Mutating a minibinder against 3-hydroxyacyl-ACP dehydratase

The target, a 3-hydroxyacyl-ACP dehydratase from Campylobacterota (possibly one domain of it): MIDFPIPHIPPIKFVDSLISSDEKNASVKIKFDQIPTIGMLVEAAAQSSSGIDDGNKEKIQMGFLIALKNIKLLEEPLSKEYILNIHLDHKIENFKSFSFIVLDNDKKVASGSISISLEEV

The starting 64-residue binder: MRKKVIELNAKLSKEQIEEVKKLMKEGYQPFFAFKNGKFIIVLYSKNGEIKEIEVKKSVKNVII

Computed backbone of the complex, before any changes:
Amino acid sequence: MIDFPIPHIPPIKFVDSLISSDEKNASVKIKFDQIPTIGMLVEAAAQSSSGIDDGNKEKIQMGFLIALKNIKLLEEPLSKEYILNIHLDHKIENFKSFSFIVLDNDKKVASGSISISLEEV
Amino acid sequence: MRKKVIELNAKLSKEQIEEVKKLMKEGYQPFFAFKNGKFIIVLYSKNGEIKEIEVKKSVKNVII
Repeated sequence: MIDFPIPHIPPIKFVDSLISSDEKNASVKIKFDQIPTIGMLVEAAAQSSSGIDDGNKEKIQMGFLIALKNIKLLEEPLSKEYILNIHLDHKIENFKSFSFIVLDNDKKVASGSISISLEEV
Repeated sequence: MRKKVIELNAKLSKEQIEEVKKLMKEGYQPFFAFKNGKFIIVLYSKNGEIKEIEVKKSVKNVII
């Protein structure tokens, strides 16, 4: 397993494009410059969660991961590109919880749940 | 056919959450990373300053 290197000039963005979204779901194309580790896939899930429609341009918010639950690597990652499907499970105040699946074509590569704290900047 | 996979869980403490919030207000941008077998939150500033916070993980085997 290759460790994710110390970041060069930020931000490191794994989200390539938004394929579709609604008020609870997003499908996101994610890309990496190397075969990703599970940590990179989890960060891609966190970045993809912003694709779920929050509807408010007047407030700028940034999120960060506060919890990971039931994260599984179901198959060995062999690609640099994936589809990440993410679902908003619930939100309370500035906290949101999501579940996600990473797909290489039709193959499930990873799954899990994340919690994110949203902060005004 | 049944498979053994690793299940990973991790959570920031309340103190770590407040530290990240403070650094974000100072202009740092956080992201999650896996480095040397550890989960970390890496925080970058516009001036190229880097801070790291280790996130303690737990691991168990599950059958799927």

The site includes a mostly extended stretch of the target from Met62 to Glu75, a helix bearing Ile38, Gly39, Val42 and Glu43, and loop residues Pro7, His8 and Ile12. The binder's first strand pairs with the extended stretch, its helix covers target Phe64, and its second strand meets the target helix.

All structures and binding changes here are computed, not measured. Mutations are always in the binder, and each mutant is built from and compared with the reference, the best design so far.

What happens with Met24Ser in the helix, Phe34Arg in the second strand and Glu52Asp in the fourth?

Result: Predicted binding is reduced. Small Ser24 gives up methionine's packing on target Met62, Phe64 and Glu119. Arg34 forms a salt bridge with target Asp3, but the packing on Met1 and backbone hydrogen bond to Phe4 disappear. Position 52 has no steady contact either way. Lost nonpolar contact may outweigh the new charge pair.

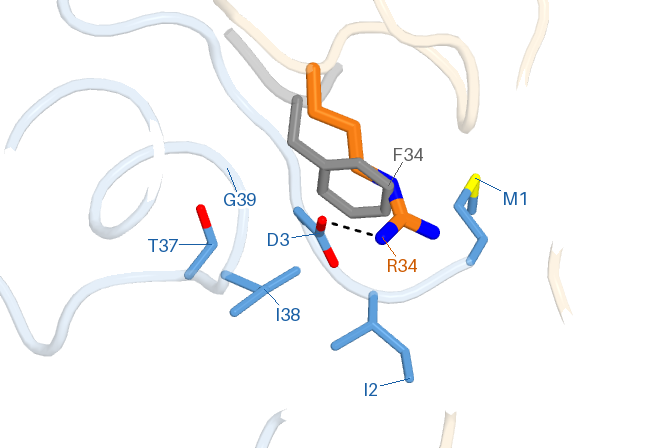
Phe34Arg near target Met1, Asp3 and Ile38, with the old side chain gray, the new one orange and target residues blue. Only one of the repeated predictions is pictured each time, with dashes for its possible hydrogen bonds; the text follows the consensus of the predictions, so the two can differ.

How does a mutant with Lys3Gly and Glu7Trp in the first strand and Phe32Lys in the second fare?

Result: It underperforms badly in silico, with no reliable docked structure. In the reference, Lys3 pairs with target Glu75, Glu7 rests on Asn70 and Lys72, and Phe32 lies against Gly39, Val42, Glu43, Leu65 and Leu68. A charge in that largely nonpolar patch is a plausible cause, though not an isolated one.

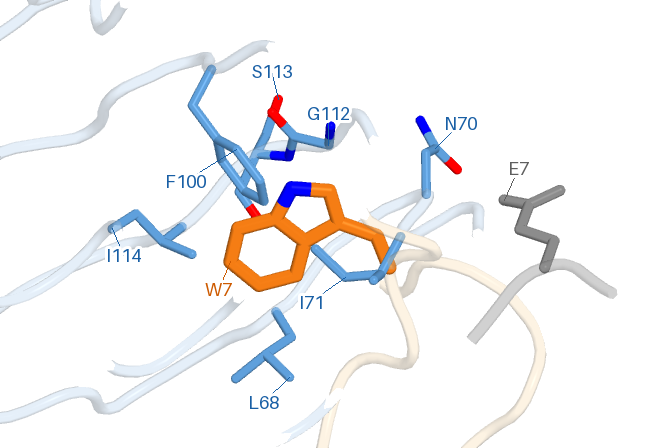
Glu7Trp, overlaid on the earlier pose, near target Leu68, Asn70 and Ile71.

What about Ala10Gly in the first strand with Phe32Val?

Result: Predicted binding is essentially unchanged. Gly10 keeps the backbone hydrogen bond to target Leu68, which needs no side chain. Val32 loses target Gly39 and Leu68 but still touches Val42, Glu43 and Leu65, suggesting that an aromatic ring is optional here.

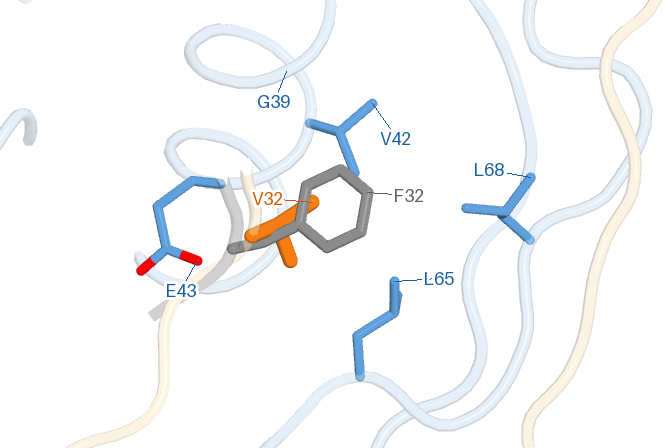
Phe32Val with target Val42, Glu43, Leu65 and Leu68.

What do Lys3Arg, Pro30Ala in the second strand and Ile41Phe in the third do together?

Result: They are predicted to impair binding. Arg3 keeps the salt bridge to target Glu75 and adds a hydrogen bond to the Leu74 backbone, while Phe41 reaches Phe64 and Leu65. However, Ala30 loses proline's packing on target Phe64, and binder Met24, Gln29 and Phe32 each shed contact, which may offset the gains.

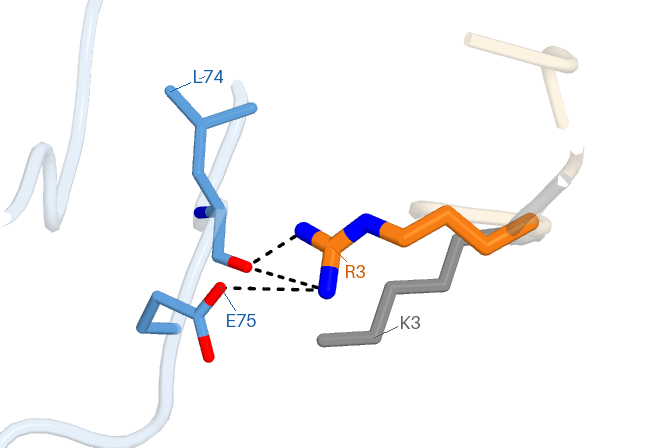
Lys3Arg beside target Leu74 and Glu75.

How do Glu7Asp, Glu52Ala and Leu12Ile, in the loop after the first strand, affect the complex?

Result: They are predicted to destabilize it severely, and the binder finds no dependable placement. Reference Leu12 packs on target Ile66 and bonds to its backbone. Isoleucine branches closer to the main chain and might disturb this pairing, but shortening Glu7 beside target Asn70 and Lys72 could also matter.

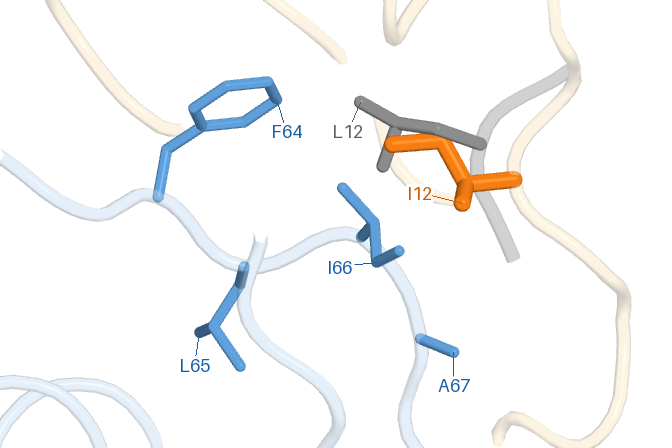
Leu12Ile, superimposed on the earlier pose, near target Phe64 and Ile66.

What follows from Glu7Gln with Gln29Val in the second strand?

Result: Predicted binding is improved, and this mutant becomes the reference. Gln7 keeps glutamate's length and packing, and its amide hydrogen-bonds to target Asn70. Val29 moves from target Met62 to Pro7 and His8, while binder Pro30 gains a backbone hydrogen bond to His8 and Tyr44 meets target Ile12. Either mutation could be responsible.

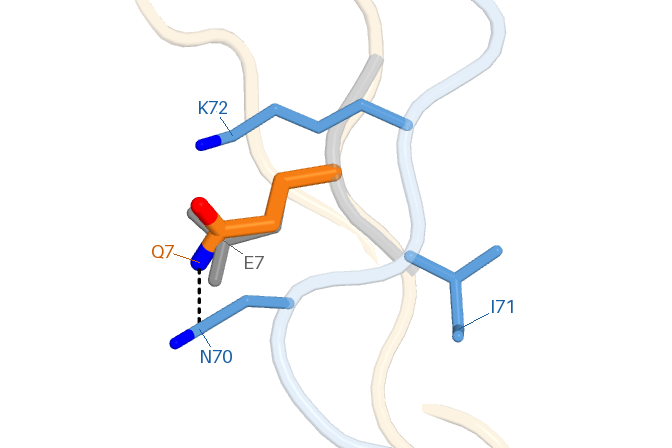
Glu7Gln beside target Asn70, Ile71 and Lys72.

How does Val29Ile combined with Phe31Ala, also in the second strand, compare?

Result: The pair underperforms in silico. Ile29 trades target Pro7 and His8 for Pro11. Ala31 loses the ring's packing on target Ile12 and only grazes Glu43. Together they may loosen the hold on the target loop.

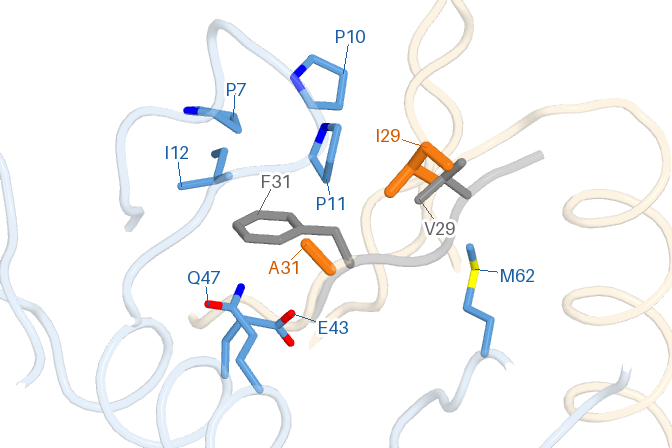
Val29Ile and Phe31Ala near target Pro7, Pro11, Ile12 and Glu43.

What is the effect of Lys3Tyr and Ile6Met, both in the first strand?

Result: Predicted binding is sharply reduced. Uncharged Tyr3 loses the salt bridge to target Glu75 and the hydrogen bond lysine now makes to the Leu74 backbone. Met6, like isoleucine, only brushes target Ile71 to Leu73, so position 3 is the likelier cause.

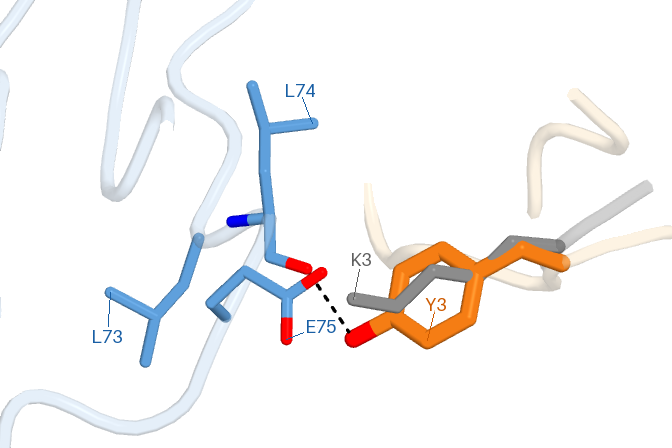
Lys3Tyr near target Leu73, Leu74 and Glu75.

What happens when Leu8Tyr and Asn9Asp in the first strand accompany Val29Ile?

Result: The mutant outperforms the reference in silico and replaces it. Tyr8 keeps leucine's packing on target Ile38 and adds Ile71, retaining the backbone bond to Ile71 but not that to Asn70. Asp9 preserves the hydrogen bond to the target Asn70 backbone, while Ile29 leaves Pro7 and His8 and skims Met62. Binder Ile6 gains a backbone bond to target Leu73. Fuller packing and longer strand pairing may explain the gain.

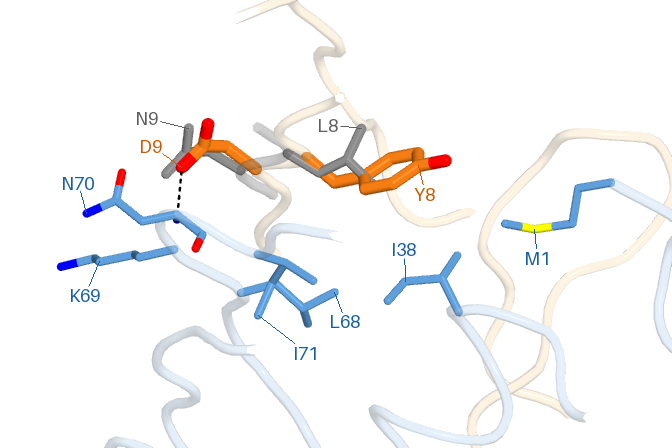
Leu8Tyr and Asn9Asp with target Ile38, Lys69, Asn70 and Ile71.

How does Ile6Leu with Phe31Ala fare?

Result: Predicted binding stays about the same. Leu6 maintains the backbone bond to target Leu73. Ala31 loses target Ile12 but still packs on Glu43, so the ring appears dispensable in this reference.

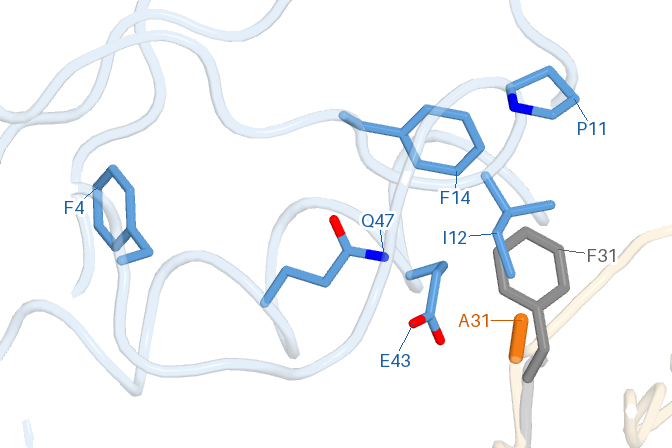
Phe31Ala near target Pro11, Ile12 and Glu43.

What do Gln7Leu and Leu12Thr do?

Result: They are predicted to impair binding greatly, leaving no credible bound arrangement. Leucine cannot make Gln7's hydrogen bond to target Asn70, and threonine offers less nonpolar surface than Leu12 to Phe64 and Ile66. Both mutants at position 12 introduce early branching, but both also alter position 7, so the cause remains open.

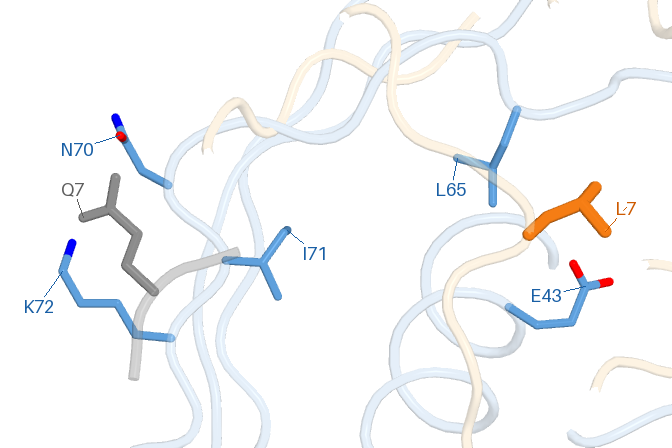
Gln7Leu, placed on the earlier pose, near target Asn70, Ile71 and Lys72.

What if Phe32Ala joins Ile6Leu and Phe31Ala?

Result: This mutant underperforms by a wide margin in silico. The other two mutations were neutral together, which implicates Phe32Ala in this background. Ala32 keeps the backbone hydrogen bond to target Glu43 but packs only on Leu65, probably leaving the patch underfilled. Leu6 also loses its bond to target Leu73.

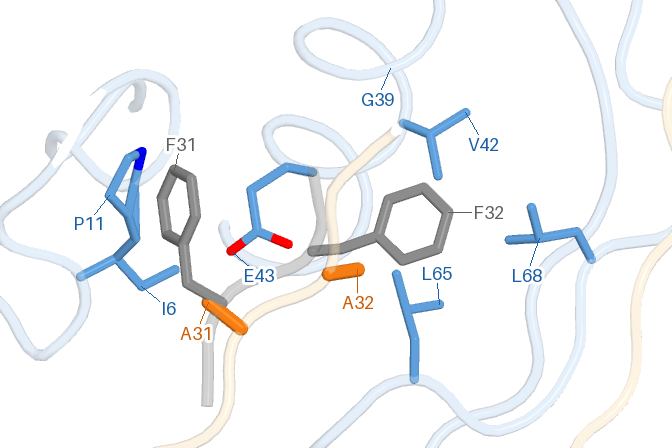
Phe32Ala and Phe31Ala with target Val42, Glu43, Leu65 and Leu68.

How does Ile6Leu paired with Phe32Leu compare?

Result: Predicted binding is effectively unchanged. Leu32 covers less than phenylalanine but, like valine, still reaches target Val42 and Leu65, which seems sufficient. Leu6 loses the backbone bond to target Leu73, while binder Tyr8 gains one to Asn70.

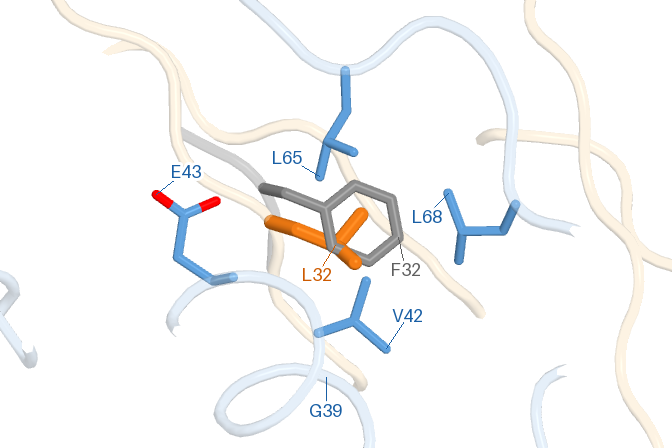
Phe32Leu with target Val42, Leu65 and Leu68.

What comes of Phe31Ala with Lys57Thr in the fifth strand?

Result: The pair is predicted to stabilize the complex and is carried forward in a new reference. Ala31 again gives up target Ile12 and keeps Glu43. Binder Phe39 gains packing on target Gly39 and Val42, while Phe32 loses it on Gly39 and Glu43. Position 57 has no steady contact before or after, and Phe31Ala has given mixed outcomes, so the contacts do not clearly explain this gain.

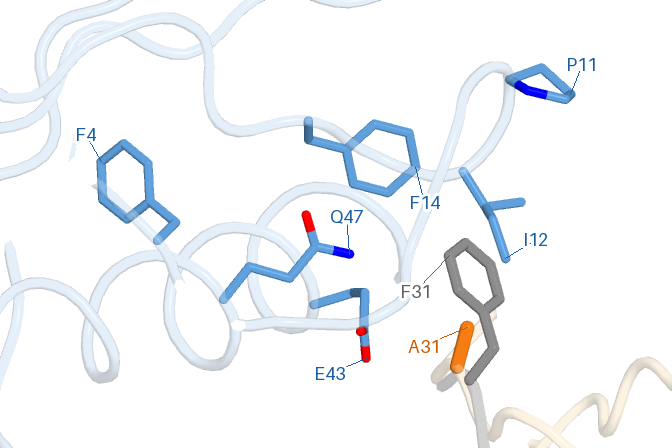
Phe31Ala near target Phe4, Ile12 and Glu43.

What about Gln7His with Ala33Tyr in the second strand?

Result: Predicted binding is reduced. His7 still packs on target Lys72 but loses glutamine's hydrogen bonds to Asn70 and Lys72. Where alanine just brushed target Gly39, Tyr33 reaches Phe4, yet binder Ile29, Ala31 and Phe32 each lose packing. Missing hydrogen bonds or a displaced second strand could be responsible.

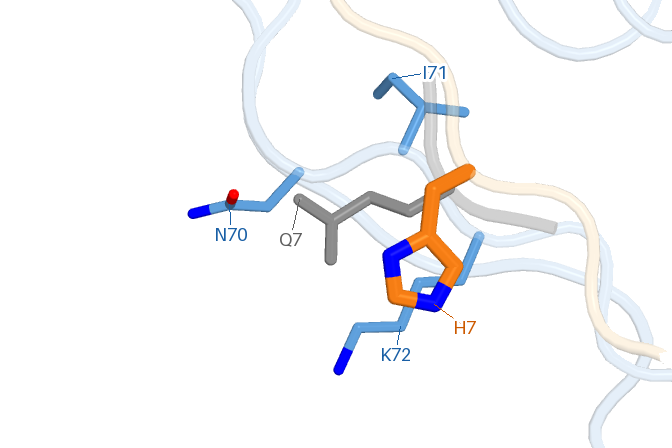
Gln7His beside target Asn70 and Lys72.

How do Val20Leu in the helix and Phe39Tyr in the third strand affect the complex?

Result: They are predicted to destabilize it strongly. Leu20 still packs on target Phe64, but Tyr39 loses all of phenylalanine's contact with Ile38, Gly39, Val42 and Leu68. The backbone bond from binder Ile6 to target Leu73 also goes. A hydroxyl probably suits this nonpolar patch poorly, although the larger Leu20 may contribute.

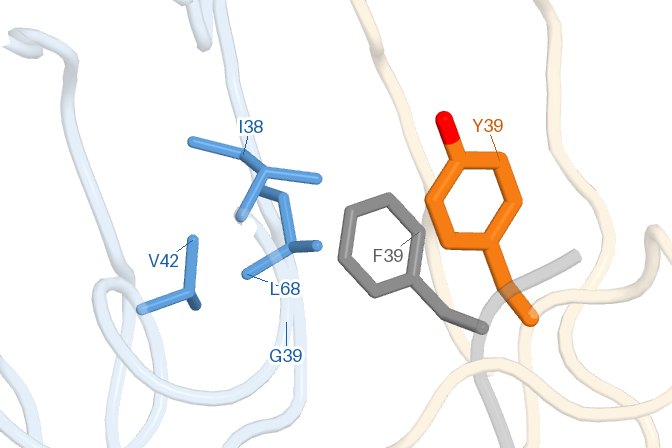
Phe39Tyr with target Ile38, Gly39, Val42 and Leu68.

The best design carries Glu7Gln, Leu8Tyr, Asn9Asp, Gln29Ile, Phe31Ala and Lys57Thr. Its modelled interface is confident, and it far outperforms the start in silico.

Final sequence: MRKKVIQYDAKLSKEQIEEVKKLMKEGYIPAFAFKNGKFIIVLYSKNGEIKEIEVKTSVKNVII

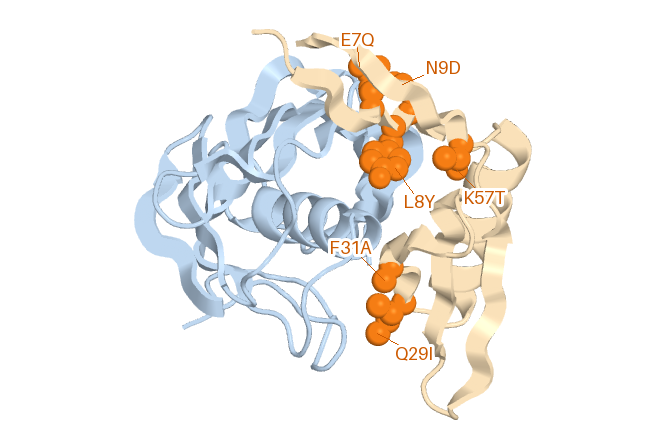
The final complex, with the target pale blue, the binder pale orange and side chains that differ from the start as orange spheres.

For this target, the predictions favor a binder whose first strand and following loop pair with the target backbone at Ile66, Leu68, Ile71 and Leu73. Along that stretch they favor a positive side chain at position 3 for target Glu75, glutamine at 7 for Asn70 and Lys72, tyrosine at 8 against Ile38 and Ile71, and leucine at 12 on Ile66.

They also favor nonpolar cover for target Phe64 from binder Ile17, Val20, Met24 and Pro30, with Lys21 pairing with target Glu119. The patch around target Val42, Leu65 and Leu68 suits Phe39 and a hydrophobic residue at 32, where phenylalanine, leucine and valine all serve. Position 31 can be small.

Alanine at 32 is best avoided. More tentatively, since each came with other mutations, the predictions disfavor lysine at 32, tyrosine at 39, an uncharged position 3, early branching at 12, smaller residues at 24 or 30, and tryptophan, aspartate, leucine or histidine at 7.